The target is the ribonuclease VapC from the TACK group: MIYLDVNVLQYWLTADPRFGERSKEILKHHRDKATSALTIWILFVLNQGNEKKIMEAVDAIGLSVAPLTIQDLRDATTLSESLGLDVEDAIHLATMKRLGIDAIASNDKDFDKVSRVKRVF

The starting design is an 82-residue minibinder: MSKEELEEEFSKLANQLLEYFKENGLNDLAQLYAQLGFNDDFETMESILEEMEELIKKEVKDEDIIKIFKKLEEVFEKIKNQ

A model of the two together, with the target as the first chain:
Amino acid sequence: MIYLDVNVLQYWLTADPRFGERSKEILKHHRDKATSALTIWILFVLNQGNEKKIMEAVDAIGLSVAPLTIQDLRDATTLSESLGLDVEDAIHLATMKRLGIDAIASNDKDFDKVSRVKRVF
Amino acid sequence: MSKEELEEEFSKLANQLLEYFKENGLNDLAQLYAQLGFNDDFETMESILEEMEELIKKEVKDEDIIKIFKKLEEVFEKIKNQ
């Protein structure tokens, strides 16, 4: 099971000239994929007008979307302060912890500071 | 046909292909389908369609699906030449 950060999904969806192929290969090699509802909302913000296409993509690749809980938000404030992560990254981490997921697909090297998490990119 | 009518036909054909890909566990093709539908740049769409064609030749035996994909490519060429 791998957790997908916003950037990998965005690179894949948009066929980013630098990172689109790398992101596609990551998705290809990990059959069981999860993310947060927060991630989907950020994709909606980044891709206004294409929200339905984003949901079609979620369905097509079998992406499991976990709810964003008040507990995730509360835990994120603690993780952000203790690990020096911005709040969005801390919410991803809190969600991963609740789901028991230890691997993240992300171009954000800030996750390398988290000893219990393996960053894939 | 108008550009809008061609784009609607493209979407219709693509949706038929997605259903087949999901029903038959063709995950790489379903992934390419999602990427194809998200992009408007013709160069990017051509690259994705070429990759899909290669996989379809290897993995799809259903003659009706092959014909649908060929029609999708024809509609794409018409859109591109508008």

The site is mostly helical. It combines nonpolar target residues, including Trp12, Leu13, Leu27, Ala57, Ala60 and Ile61, with charged ones such as Glu21, Lys24, Lys28 and Lys53. The starting binder meets it mainly through helix 2, which carries Asp28, Gln31, Ala34, Gln35 and Phe38. Binder Leu18 in helix 1, Asn39 in a loop and Glu51 in helix 3 also make contact.

All structures and effects here are computed, not measured, and come from comparing predicted interfaces. Each mutant makes a replacement in the current lead, the best design up to that point, and is judged against it.

## Mutant 1: G37M

Predicted affinity is higher with G37M. Gly37, in binder helix 2, only grazes target Lys53, whereas Met37 forms a backbone hydrogen bond to it. Since the new side chain has no steady contact of its own, the benefit may be indirect: methionine favors a helix much more than glycine does. The mutant becomes the current lead.

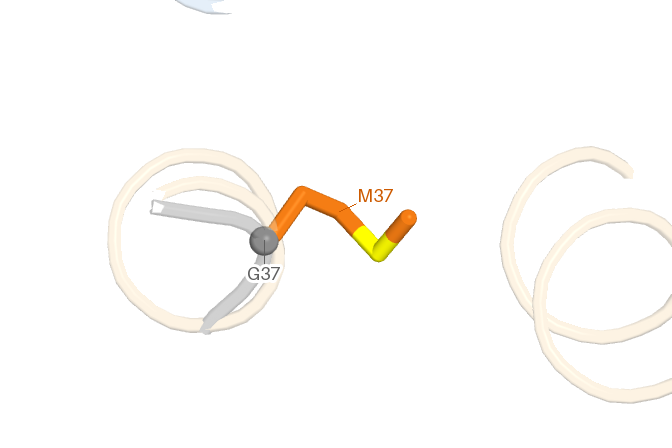
G37M, with no target residue near enough to draw; in the close-ups, the old side chain is gray, the new one orange and target residues blue. In every panel, a dashed line is a polar contact in that particular model; the text counts only contacts that most of the models share.

## Mutant 2: K70E

K70E is predicted to be neutral. Neither lysine nor glutamate at this helix 4 position has a lasting contact with the target. The backbone hydrogen bond from binder Met37 to target Lys53 disappears without evident cost, so it is a doubtful explanation for the previous gain. The current lead keeps Lys70.

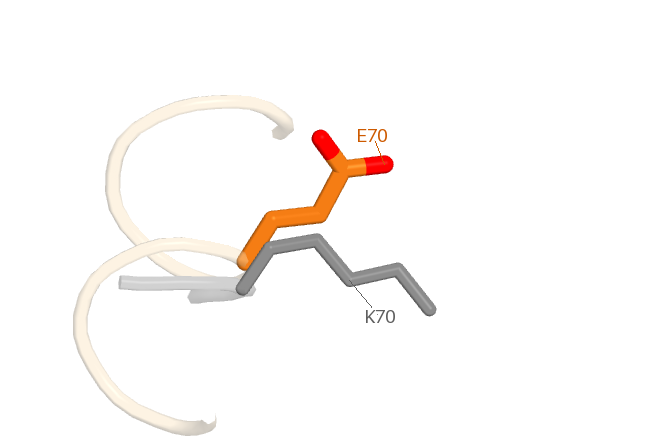
K70E, with no target residue close enough to show.

## Mutant 3: Q31I

Q31I brings a large predicted gain. In helix 2, Gln31 lies against target Trp12, Leu27 and Ile61 and hydrogen-bonds to the backbone of Lys24. Ile31 instead packs against Trp12, Lys24, Leu27 and Lys28, with a backbone hydrogen bond to Trp12. A branched hydrocarbon plausibly suits this patch because lysine stems, like tryptophan and leucine, offer nonpolar surface.

Elsewhere, binder Asn27 gains a hydrogen bond to target Lys33, binder Gln35 gains one to target Lys24, and binder Tyr33 settles against target Ala60. The Met37 backbone bond is lost. The current lead now carries G37M+Q31I.

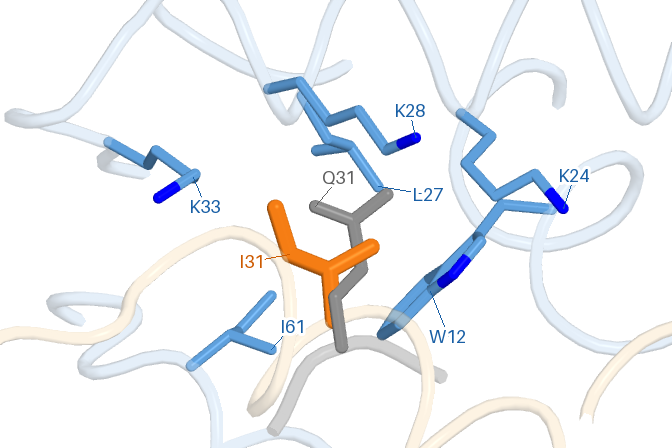
Q31I among target Trp12, Lys24, Leu27, Lys28, Lys33 and Ile61.

## Mutant 4: A30L

With A30L, predicted affinity is essentially unchanged. Ala30 in helix 2 only skims target Ala60 and Ile61. The longer leucine rests on Ala60, but binder Tyr33 loses its contact with that same residue, so one nonpolar contact may simply substitute for another. Ala30 stays.

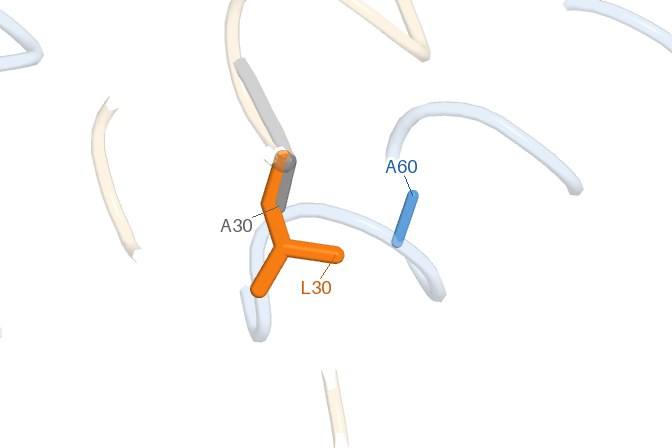
A30L beside target Ala60.

## Mutant 5: I31A

I31A is computed to be strongly unfavorable. Alanine still touches target Trp12, but gives up the backbone bond to it and the packing against Lys24, Leu27 and Lys28. The contacts of binder Asn27, Tyr33 and Gln35 that arrived with isoleucine also go. A methyl group seems too small to fill the patch, and the current lead keeps Ile31.

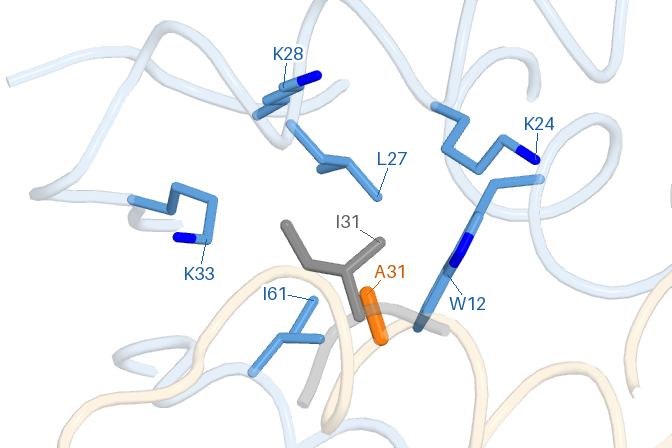
I31A with target Trp12, Lys24, Leu27, Lys28, Lys33 and Ile61.

## Mutant 6: E51A

Predicted affinity is lower with E51A. In the current lead, Glu51 of helix 3 forms salt bridges with target Lys24 and Lys28, while lying near the like charges of target Glu21 and Glu25. Alanine makes no steady contact, and the hydrogen bonds from binder Asn27 to target Lys33 and from binder Gln35 to target Lys24 vanish. Attraction to the lysines apparently outweighs any repulsion, so Glu51 remains.

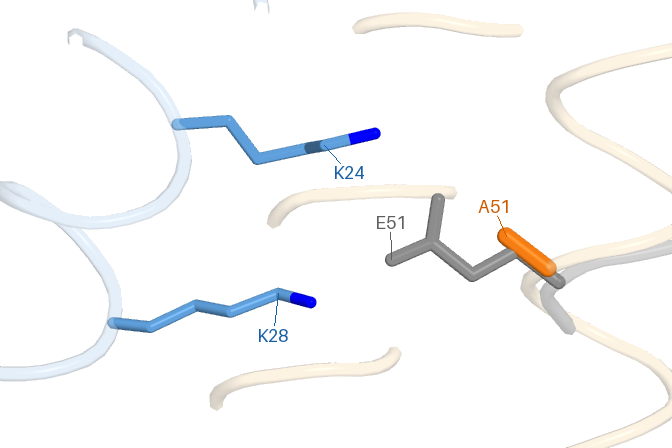
E51A near target Lys24 and Lys28.

## Mutant 7: F38L

A large predicted loss follows F38L. Phe38 in helix 2 packs against target Leu13, Asn47, Asn50 and Lys53. Leucine keeps most of these partners but no longer reaches Asn47. Binder Tyr33 also leaves target Ala60, while the Met37 backbone bond to target Lys53 returns. Being nonpolar is evidently not enough here, and the broad, flat ring probably covers this surface better. Phe38 is retained.

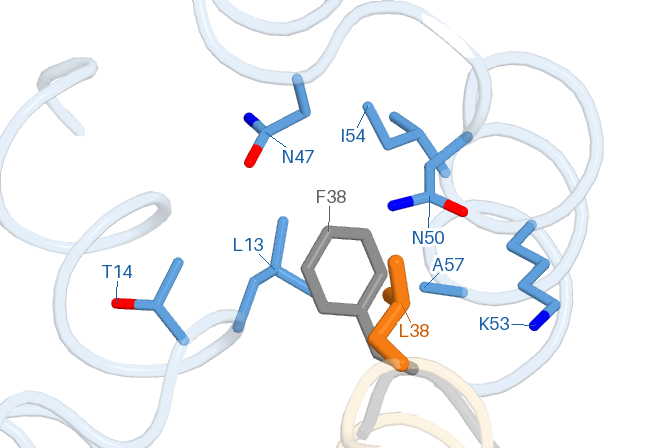
F38L among target Leu13, Thr14, Asn47, Asn50, Lys53, Ile54 and Ala57.

## Mutant 8: N27F

N27F makes no appreciable difference to predicted affinity. Asn27 in helix 2 hydrogen-bonds to target Lys33, whereas phenylalanine lies against target Arg31. Aromatic rings often pair well with arginine, so this may be an even trade, or neither contact may matter much. The current lead keeps Asn27.

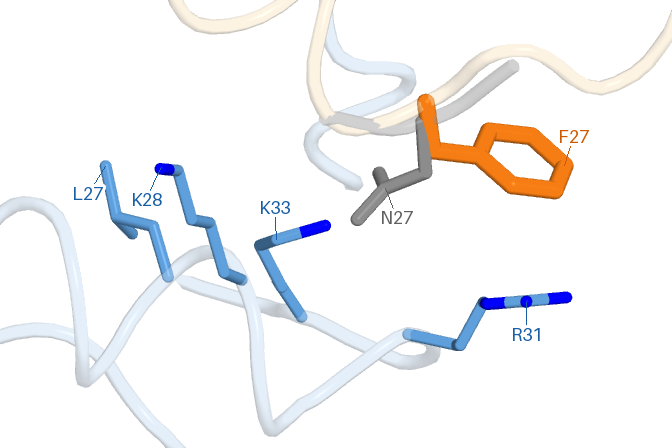
N27F with target Leu27, Lys28, Arg31 and Lys33.

## Mutant 9: E51Y

E51Y is predicted to be strongly deleterious. Tyrosine packs against target Lys24 and hydrogen-bonds to Lys28, but cannot reproduce the salt bridges that glutamate makes with them. Binder Gln35 also loses its hydrogen bond to target Lys24. Together with E51A, this suggests that the negative charge matters more than merely reaching the lysines. Glu51 stays.

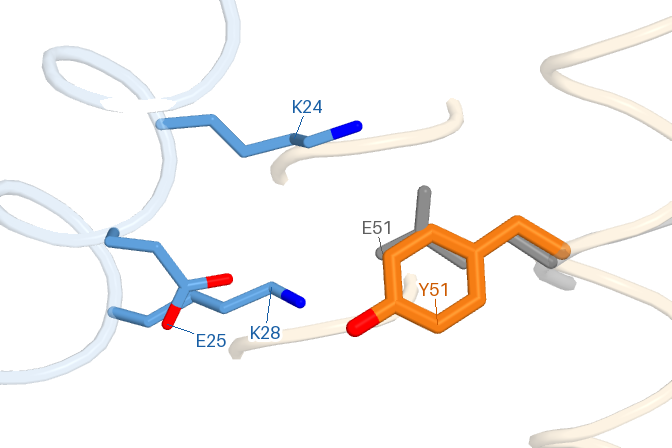
E51Y near target Lys24, Glu25 and Lys28.

## Mutant 10: D64E

The computed effect of D64E is negligible. The replacement lengthens an acidic side chain in helix 4 by one methylene group, and neither version engages the target. With the charge conserved and no contact altered, there is little for the interface to respond to. Asp64 remains.

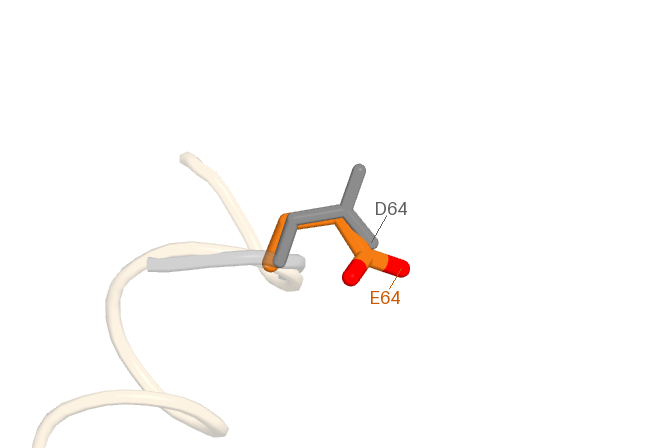
D64E, with no target residue within drawing range.

## Mutant 11: D28L

D28L is computed to be unfavorable. Both aspartate and leucine at this helix 2 position rest against target Lys28, so the direct contact does not explain the result. However, binder Ile31 loses its packing against that lysine, and binder Glu51 its salt bridge to it. The hydrogen bond from binder Gln35 to target Lys24 also breaks. The acidic Asp28 may help hold Lys28 where other binder residues can use it, and it is kept.

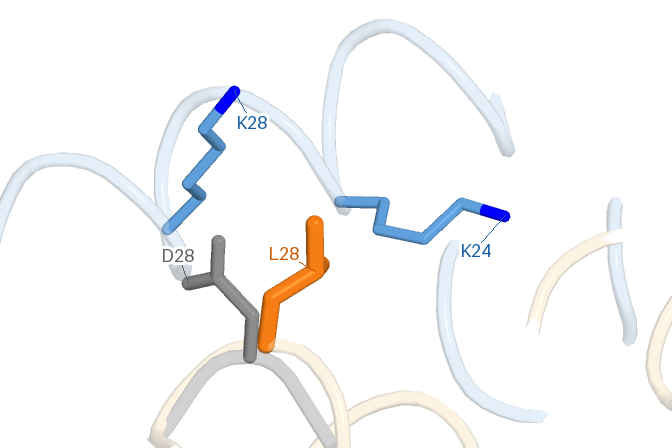
D28L beside target Lys24 and Lys28.

## Mutant 12: T44W

Predicted affinity is much lower with T44W. Thr44 in helix 3 only brushes target Ala15, a loop residue, while tryptophan packs against it. No other contact changes, so the contacts leave the loss unexplained. The large ring may be hard to accommodate, but that is conjecture. The current lead keeps Thr44.

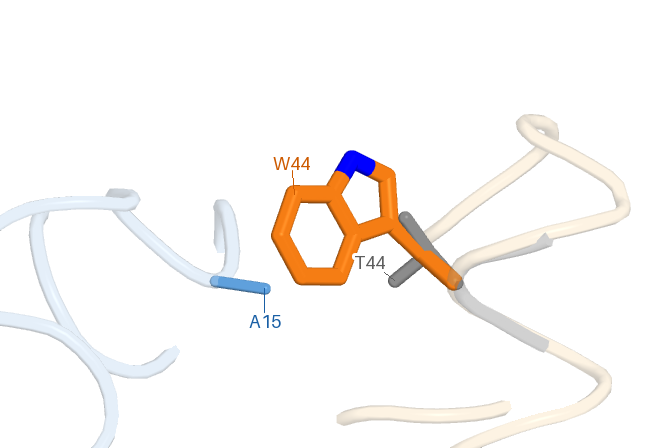
T44W next to target Ala15.

## Mutant 13: I31N

I31N gives a large predicted loss. Where isoleucine packs firmly, asparagine makes only glancing contact with target Trp12, Leu27, Lys28 and Ile61. The hydrogen bonds of binder Asn27 and Gln35 to target Lys33 and Lys24 are lost, as is the salt bridge from binder Glu51 to target Lys28. Asparagine is not far from isoleucine in size, so its polar amide is a likely source of the mismatch. Ile31 stays.

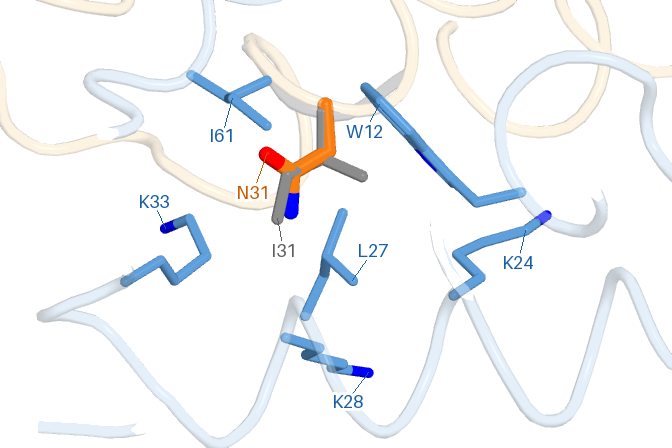
I31N amid target Trp12, Lys24, Leu27, Lys28, Lys33 and Ile61.

## Mutant 14: M37R

M37R is predicted to be neutral. Methionine in the current lead and arginine in the mutant both have only marginal contact with target Lys53. The two differ in charge but share a preference for helices, which fits the idea that the earlier gain comes from replacing glycine. Met37 remains.

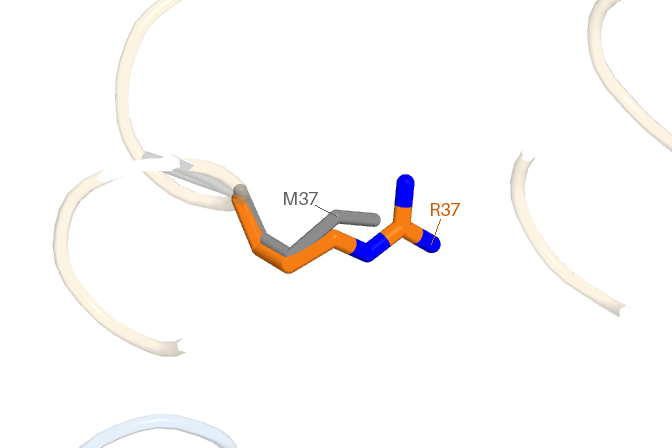
M37R, with no target residue near enough to appear.

## Mutant 15: A34W

A34W is computed to be highly unfavorable. Ala34 in helix 2 nestles against target Trp12 and Ala57, and tryptophan extends this contact to Lys53 and Glu56. Binder Gln35 gains packing against target Ala15 and Lys24, and the Met37 backbone bond reappears.

Yet binder Leu18 and Tyr33 both leave target Ala60, and binder Asn27 loses its bond to target Lys33. The bulky ring probably shifts the binder out of its close fit, so that added contacts in one place cost others farther away. Ala34 is kept.

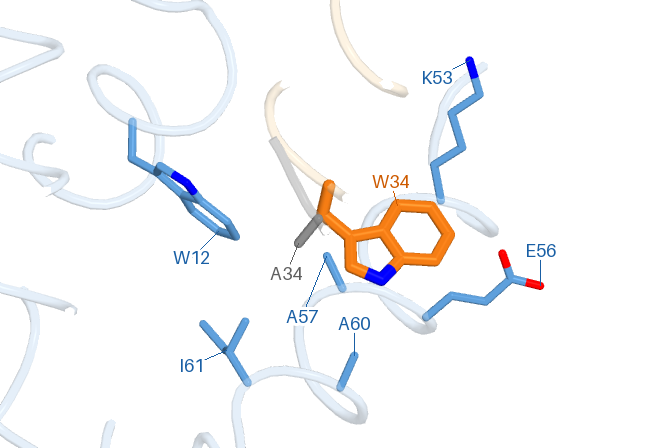
A34W with target Trp12, Lys53, Glu56, Ala57, Ala60 and Ile61.

## Mutant 16: K58E

K58E leaves predicted affinity about where it is. This helix 3 position has no steady contact with the target in either charge state. Binder Asn27 picks up a hydrogen bond to the backbone of target Lys28, without detectable benefit. The current lead keeps Lys58.

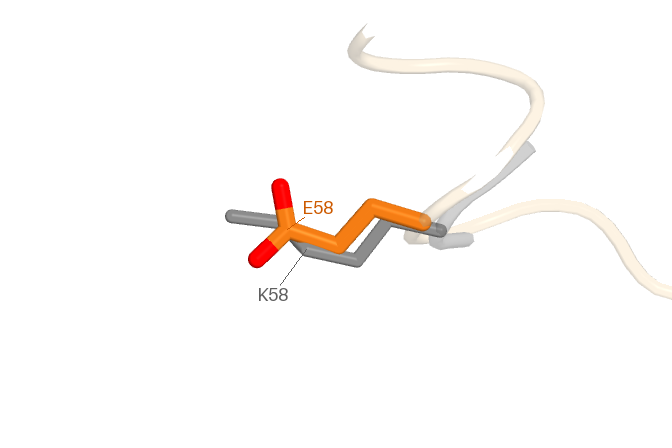
K58E, with no target residue close enough to draw.

## Mutant 17: E7K

Neither a gain nor a loss is predicted for E7K. Glu7 in helix 1 does not engage the target, and lysine does not either. As at binder positions 58 and 70, reversing a charge outside the interface seems to matter little. Glu7 stays.

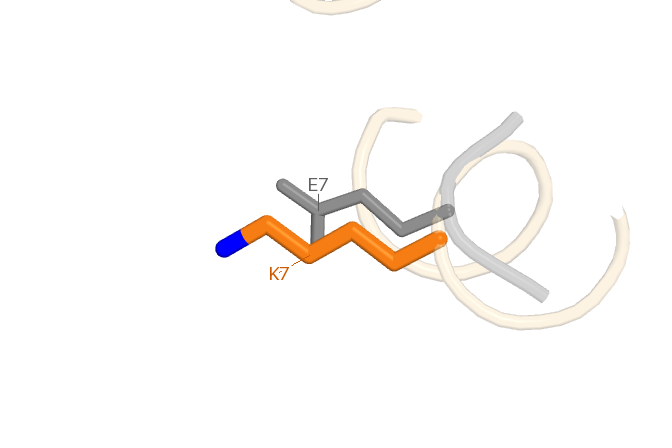
E7K, with no target residue near enough to show.

## Mutant 18: I31F

With I31F, predicted affinity is far lower. Phenylalanine packs against target Leu27, Lys28 and Ile61, but loses isoleucine's contacts with Trp12 and Lys24. The hydrogen bonds of binder Asn27 and Gln35 to target Lys33 and Lys24 disappear, along with the salt bridge from binder Glu51 to target Lys28. The ring is nonpolar but probably too large or too flat for this spot. Ile31 is retained.

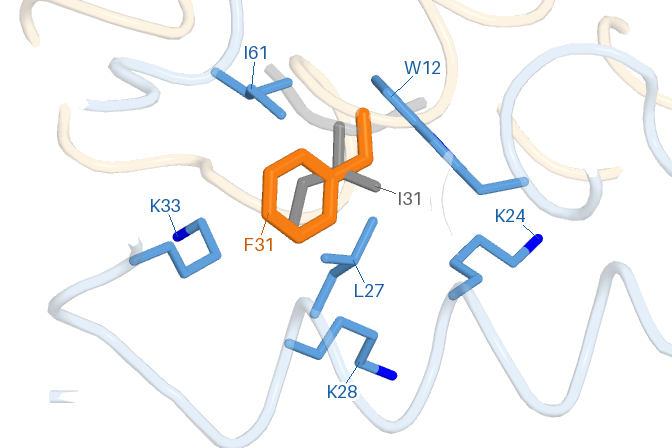
I31F among target Trp12, Lys24, Leu27, Lys28, Lys33 and Ile61.

## What the target asks of a binder

The best design overall carries G37M+Q31I: MSKEELEEEFSKLANQLLEYFKENGLNDLAILYAQLMFNDDFETMESILEEMEELIKKEVKDEDIIKIFKKLEEVFEKIKNQ

Its predicted affinity is much higher than that of the starting design, and its interface is modelled with confidence.

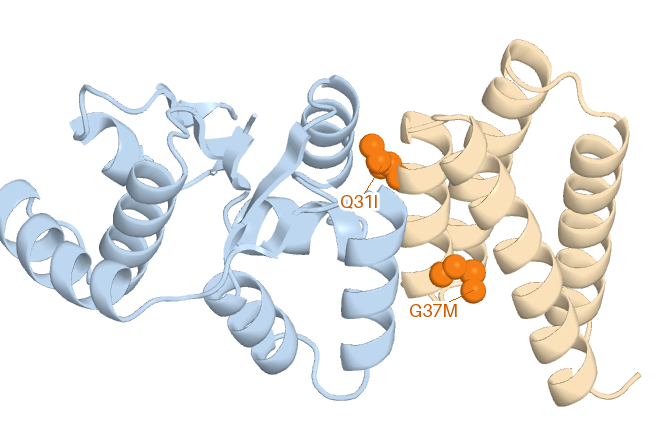
The final complex, with the target in pale blue, the binder in pale orange and side chains that differ from the start as orange spheres.

The predictions favor a binder whose helix 2 fits the target closely. Position 31 does best with isoleucine, a medium-sized, branched, nonpolar side chain set against target Trp12, Lys24, Leu27 and Lys28. Position 34 prefers a small residue facing target Trp12 and Ala57, and position 38 an aromatic ring across target Leu13, Asn47, Asn50 and Lys53. At position 37, helix-forming methionine and arginine serve about equally.

Around this core, the predictions favor acidic residues at binder positions 28 and 51, near target Lys24 and Lys28. Binder Gln35 and Asn39 add hydrogen bonds to the target backbone at Trp12 and Leu13, and binder Leu18 and Tyr33 cover target Ala60, although these binder positions are untested. Positions 27 and 30 tolerate the larger side chains tried, and the replacements outside the interface offer no predicted benefit.

The choices to avoid, by these predictions, are a tiny, polar or aromatic residue at position 31, glycine at 37, leucine in place of the ring at 38, loss of the negative charge at 28 or 51, and tryptophan at 34 or 44.